Lecture Notes: Substitutions at a Two-Helix Binder Interface

The target is an antitoxin Xre/MbcA/ParS-like toxin-binding domain-containing protein from bacteria, shown here as: MSALLTEAQRVHDARHLSDRLIAEATGAAPSTARDWLAGRSVPTGSRADRLIELVEITDRLARVMDPEYIPIWLSRPLEVLDDDKPIERLAQGDYRSVAQLIGEIEYGVT
The binder is a 79-residue minibinder, and its starting sequence is: MSSSSSEAERELLLAYKQAIKRGEKALGEVYKAAQEYISRLPPEEADRAEEAVLEYIGEIWDEFEEAVERILEAALSLS

In silico complex, binder last:
Amino acid sequence: MSALLTEAQRVHDARHLSDRLIAEATGAAPSTARDWLAGRSVPTGSRADRLIELVEITDRLARVMDPEYIPIWLSRPLEVLDDDKPIERLAQGDYRSVAQLIGEIEYGVT
Amino acid sequence: MSSSSSEAERELLLAYKQAIKRGEKALGEVYKAAQEYISRLPPEEADRAEEAVLEYIGEIWDEFEEAVERILEAALSLS
């Protein structure tokens, strides 16, 4: 079993992301994300990179907000992201702008 | 007196932060329940339902957060 598939299952089960949101964050079709979660295929290339970034982002978010809110936050158009959704930025490979925003939340919470 | 006012302001800010956290929890629980129902729908219908649910929750959250912030600002500006 790929460690990456284990992490996808954790994002789904512990960070409350649906297969559709995992697909959106990685640029895959929902059926493809369902295949990953079922262990029928393994993400590669940019989709694997996006999934790794999604795992890290959702782990950081769980430290600063209620985990059940994470999918909502990822789906909100945010003014600080020029009205883009964080999940759209992740799909584009713009991990840095999302990570930077989380860092600002972490500072404000402490 | 300024130390008493400063403590009252700190308590108000803490109450604001707690209200925000409770709102996050409440909306997260509604989304989770909706997600369980949506997972039973045909794929195209499920996609549309989830997108709509997330959009509505986000709109409600934006209005709630703004209202709480306006209340906080009004209280502080009157002090």
Every structure and every outcome below is computed by a structure prediction model, and none has been confirmed by experiment.

Trial 1. The substitutions are E24V+D62E, one on each binder helix. Together they are predicted to impair binding, so the starting design remains the current lead. In that lead, E24 on helix 1 lies against the target's Y69, while D62 on helix 2 forms a salt bridge with the target's R76. The variant is not placed with confidence, so its new contacts cannot be read. E62 keeps the negative charge, whereas V24 is smaller and nonpolar; poorer cover of Y69 is a possible reason, but the pair is not separated.

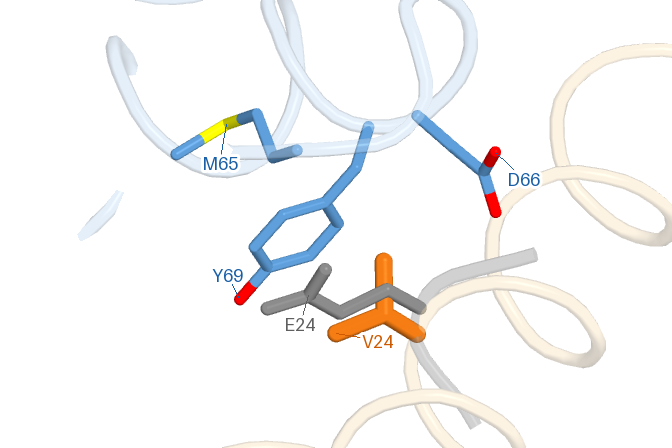
Close-up of E24V near target residues M65, D66 and Y69, with the old side chain gray, the new one orange and the target's residues blue. Dashes in these pictures mark polar contacts in a single prediction; the discussion ignores those that don't recur across predictions.

Trial 2. Next come G28Y+E50S, again one on each helix. Predicted binding is reduced, and the lead stays as it was. G28 sits on helix 1, only grazing the target's E68, Y69 and I72. E50, on helix 2, does more: it hydrogen-bonds to S18 and both packs against and forms a salt bridge with R20. No reliable pose emerges for the variant. Serine has no charge to offer R20, which may contribute, though the bulk of Y28 could matter as well.

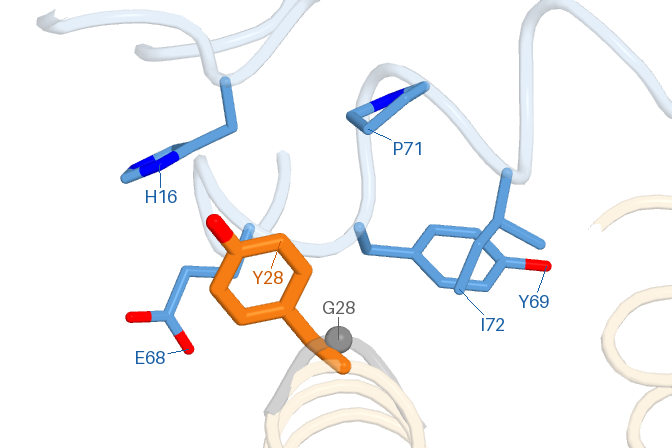
Close-up of G28Y, laid onto the earlier design's pose, near target residues H16, E68, Y69, P71 and I72.

Trial 3. K21L+K25I replace two lysines on helix 1 with aliphatic residues. The pair is predicted to impair binding and is not carried forward. In the lead, K25 packs against the target's D66, and K21 makes only slight contact with V64 and M65. The variant's position on the target is uncertain, so what L21 and I25 touch is unknown. A plausible reason is that isoleucine cannot offer D66 the positive charge that lysine does.

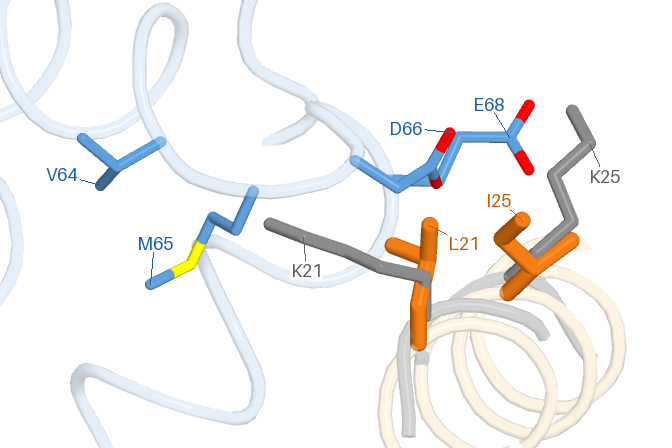
Close-up of K21L and K25I near target residues V64, M65, D66 and E68.

Trial 4. The substitutions are Y31K+K32L, neighbors on helix 1. Predicted binding is reduced, and the lead is unchanged. Y31 rests on the target's P71 and I72, a largely nonpolar patch, while K32 has only light contact with H16 and E68. The new contacts cannot be trusted, because the model does not settle on a pose. Lysine lacks the aromatic ring that covers P71 and I72, which may explain the loss, but K32L changes at the same time.

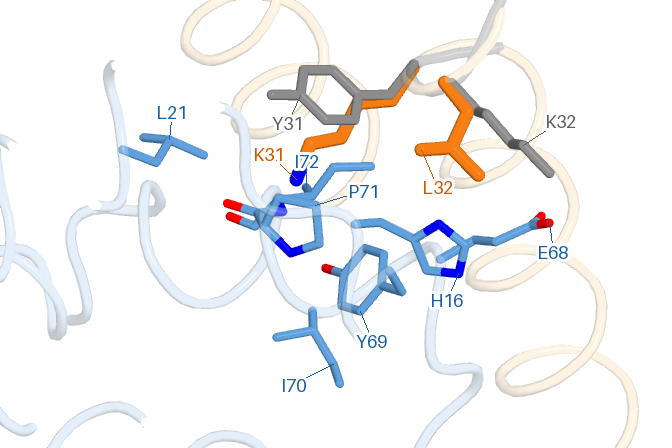
Close-up of Y31K and K32L, laid onto the earlier design's pose, near target residues that include H16, E68, Y69, P71 and I72.

Trial 5. K17A+Y31E test position 31 again, with a second helix 1 change alongside. This pair, too, is predicted to impair binding, and the lead stands. K17 has no steady contact with the target, whereas Y31 has the same packing on P71 and I72 as before. Once more the variant lacks a dependable pose. Glutamate would bring a negative charge and no ring to a nonpolar patch, so Y31E is the likelier cause, although the trial does not isolate it.

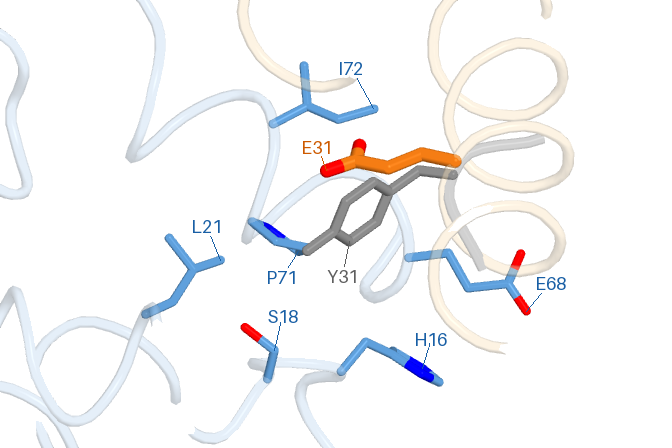
Close-up of Y31E, laid onto the earlier design's pose, near target residues H16, S18, L21, E68, P71 and I72.

Trial 6. A single substitution, W61S, is made on helix 2. It is predicted to improve binding by a large margin, and the variant becomes the current lead. W61 hydrogen-bonds to the target's Y69 and packs on both Y69 and R76. S61 keeps the hydrogen bond and the packing on R76 but gives up the packing on Y69. Elsewhere, the binder's L27 now packs on Y69 and E51 on R20, while D47 loses its salt bridge with R20. Serine is much smaller than tryptophan, so relief of crowding is a reasonable inference.

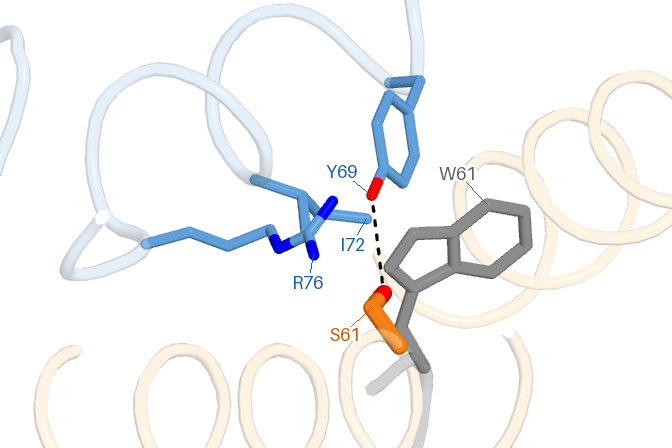
Close-up of W61S near target residues Y69, I72 and R76.

Trial 7. E24Q+D62Q remove two negative charges, one from each helix. The pair is predicted to improve binding and is carried forward. Q24 still packs on the target's Y69, as E24 did. Q62 has only marginal contact with R76 and P77, and the salt bridge from D62 to R76 is gone. Meanwhile, E50 gains a salt bridge with R20, S61 packs on Y69 and hydrogen-bonds to R76, and L27 no longer packs on Y69. Glutamine is close to glutamate in size, which may be why the Y69 contact survives. Which substitution brings the gain is unresolved.

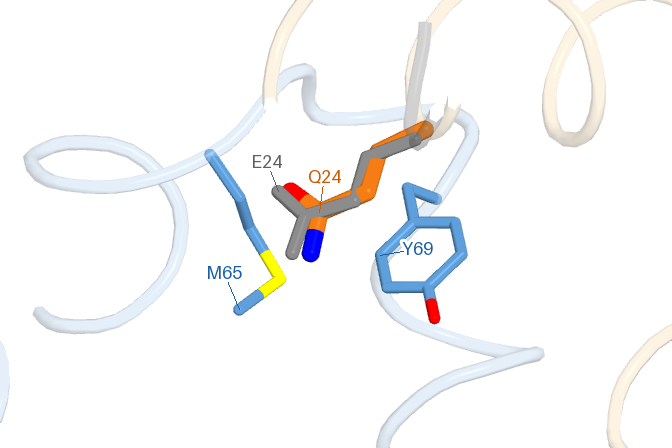
Close-up of E24Q near target residues M65 and Y69.

Trial 8. G58V+E65D are both on helix 2. Predicted binding is improved again, and this variant is the new lead. G58 merely brushes the target's I72 and R76; V58 packs on S75 and R76. D65 keeps the salt bridge that E65 makes with R76. Q35 gains a hydrogen bond to the backbone of H16, and E50 packs on S18. In exchange, D47 stops packing on R20, and S61 stops packing on Y69 and R76. Valine supplies a side chain where glycine has none, a likely but unisolated source of the gain.

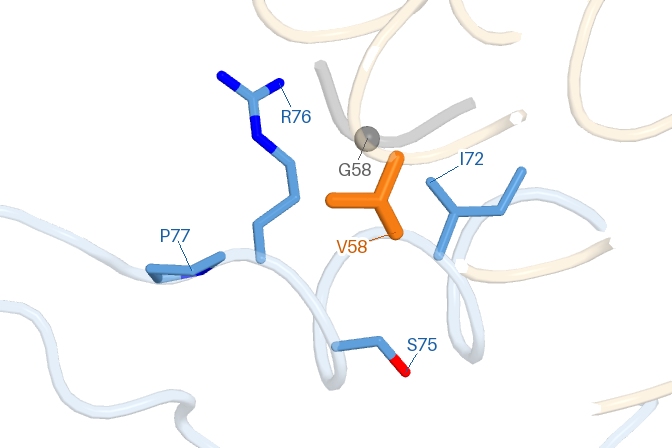
Close-up of G58V near target residues I72, S75, R76 and P77.

Trial 9. P43G+E55D fall on helix 2, with position 43 near its start. Predicted binding is essentially unchanged, and the lead is kept. Both P43 and G43 sit at the margin of the interface, with slight contact to the target's R34. E55 has no steady partner, and D55 adds only a faint contact with K85. With so little contact at either site before or after, a small effect is unsurprising.

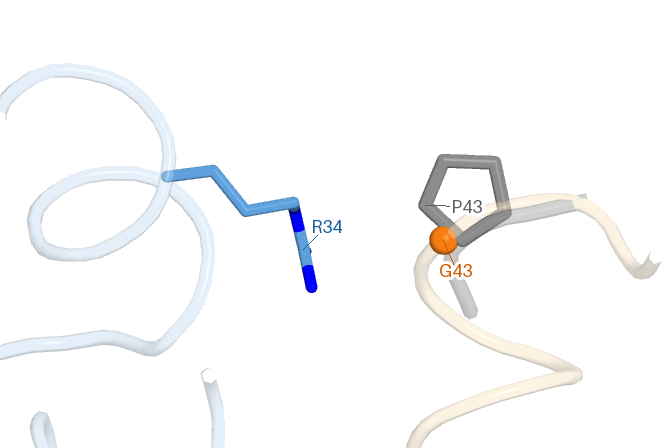
Close-up of P43G near target residue R34.

Trial 10. P42G is made alone, in the loop between the two helices. It leaves predicted binding about level, and the lead does not change. Neither P42 nor G42 has a steady contact with the target. The position appears to lie outside the working interface, and greater flexibility from glycine, if present, has no visible cost in the prediction.

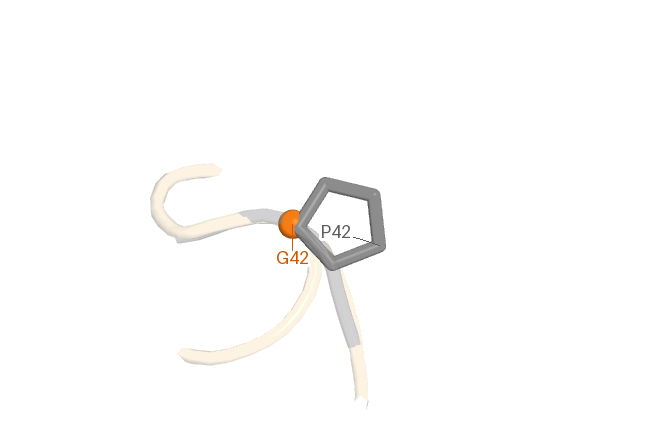
Close-up of P42G, where no target residue is close enough to be drawn.

Trial 11. L27F on helix 1 is combined with V58H on helix 2. Predicted binding is reduced sharply, so the lead is retained. F27 touches the target's I72 as lightly as L27 does. H58 packs on R76 and P77, losing the contact of V58 with S75. Around them, D47 trades its packing on P30 and salt bridge with R34 for packing and a salt bridge with R20, while E50 packs on R20 instead of S18. Histidine is larger and more polar than valine and may fit this spot less well, but L27F is not excluded as a cause.

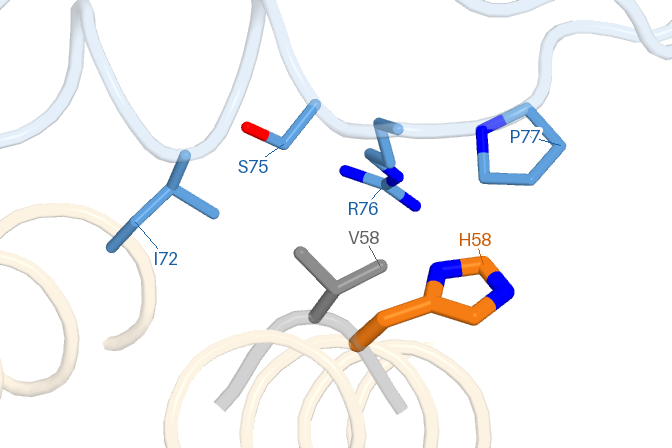
Close-up of V58H near target residues I72, S75, R76 and P77.

Trial 12. P43G returns, now joined by E51K on helix 2. The prediction shows no meaningful change, and the lead remains. G43 again has only light contact with R34. E51 packs on the target's R20, and so does K51, despite the reversed charge. The lysine might be expected to repel R20, yet no penalty shows; the contacts do not explain why.

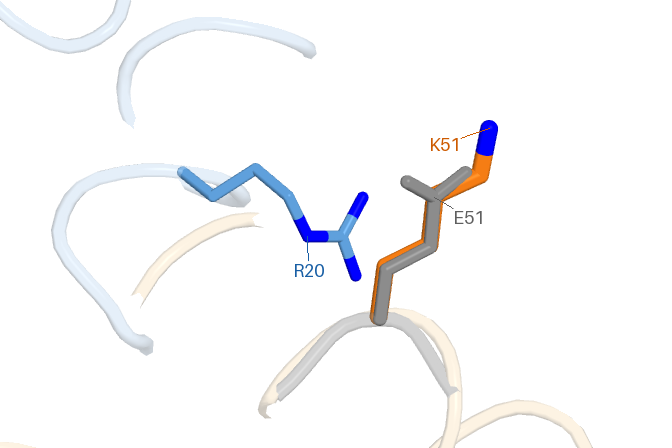
Close-up of E51K near target residue R20.

Trial 13. K21R is tested by itself on helix 1. Predicted binding is unchanged, and the lead is not replaced. K21 just reaches the target's D66, whereas R21 forms a salt bridge with it. Both side chains are positively charged, so the substitution may add little that is new. A salt bridge appearing in a model is not, by itself, a predicted gain in affinity.

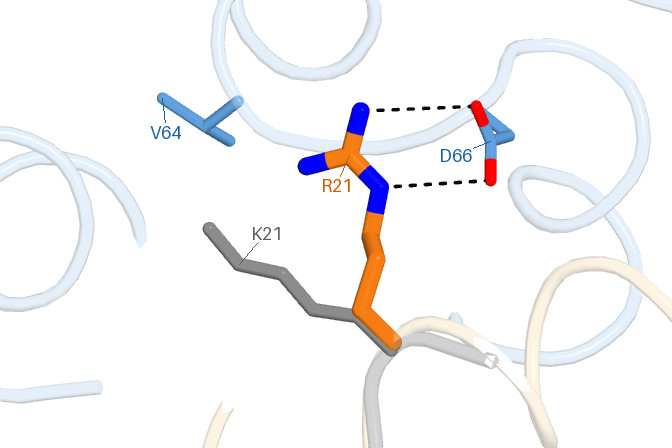
Close-up of K21R near target residues V64 and D66.

Trial 14. Q24P+G28L are both on helix 1. They are predicted to impair binding severely, and the lead stays. Q24 packs on the target's Y69, but P24 has no steady contact. L28 gains packing on E68 and Y69, where G28 has only slight contact. K25 loses its packing on D66, and K32 its packing on H16 and E68. Proline is a poor fit inside a helix, so disruption of helix 1 is a likely reason, though G28L may share the blame.

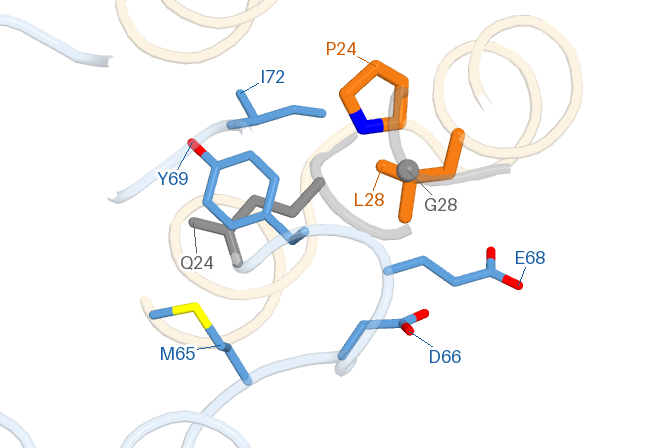
Close-up of Q24P and G28L near target residues M65, D66, E68, Y69 and I72.

Trial 15. L27H on helix 1 is paired with E51K on helix 2. Predicted binding holds steady, and the lead is kept. H27 has the same slight contact with the target's I72 as L27, and K51 packs on R20 as E51 does. Position 27 seems too peripheral for this change in polarity to matter much.

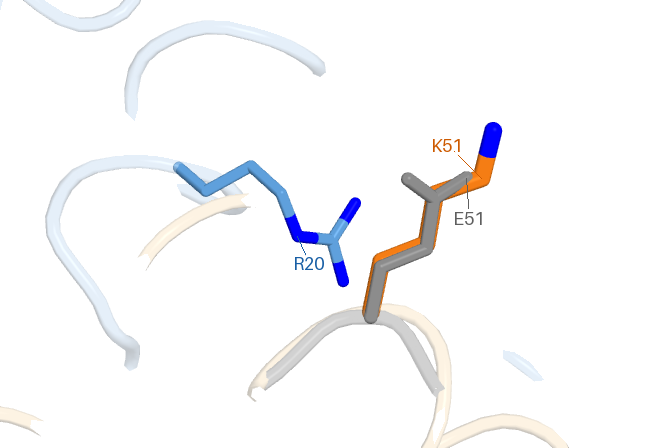
Close-up of E51K near target residue R20.

Trial 16. K32A on helix 1 accompanies E51K. The pair makes no clear difference to predicted binding, so the lead again stays in place. K32 packs on the target's H16 and E68 and forms a salt bridge with E68; A32 keeps only the packing on E68. K51 still packs on R20. The lost salt bridge may contribute little overall, although one change could be masking the other.

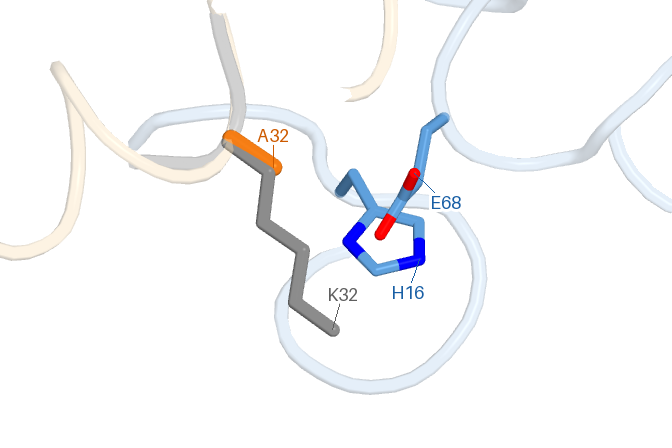
Close-up of K32A near target residues H16 and E68.

The overall best is therefore the lead set in trial 8, which carries E24Q+G58V+W61S+D62Q+E65D and is predicted to bind far better than the starting design. Its sequence is: MSSSSSEAERELLLAYKQAIKRGQKALGEVYKAAQEYISRLPPEEADRAEEAVLEYIVEISQEFDEAVERILEAALSLS

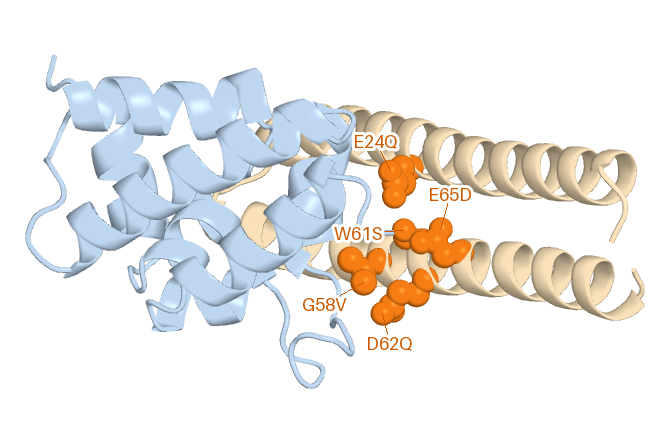
The whole final complex, with the target pale blue, the binder pale orange and the side chains that differ from the start as orange spheres.

What this target wants from a binder, as far as the predictions go, is two helices with different duties. On helix 1, they favor an aromatic residue at 31, over the target's P71 and I72: lysine and glutamate both fare worse there, each in a pair. Position 24 favors glutamine against Y69, while valine and proline appear only in losing pairs. Lysine at 25 suits acidic D66, and glycine at 28 looks safest, since tyrosine and leucine both come with losses, though never alone.

On helix 2, the clearest lesson is at 61, where small, polar serine is strongly favored over tryptophan. Valine at 58 looks better than glycine or histidine, again from paired changes. An acid at 50 matches R20 and S18, and one at 65 matches R76. L54 and I57 cover I72 with aliphatic side chains, but neither is varied, so their importance is inferred from contacts alone.

The predictions advise against proline within helix 1, a charged side chain in place of Y31, and bulk at 61. They show little sensitivity at 42, 43 and 51, or to arginine at 21. A new contact is not automatically a gain: R21 adds a salt bridge without predicted benefit, and L28 adds packing in a variant predicted to be much weaker.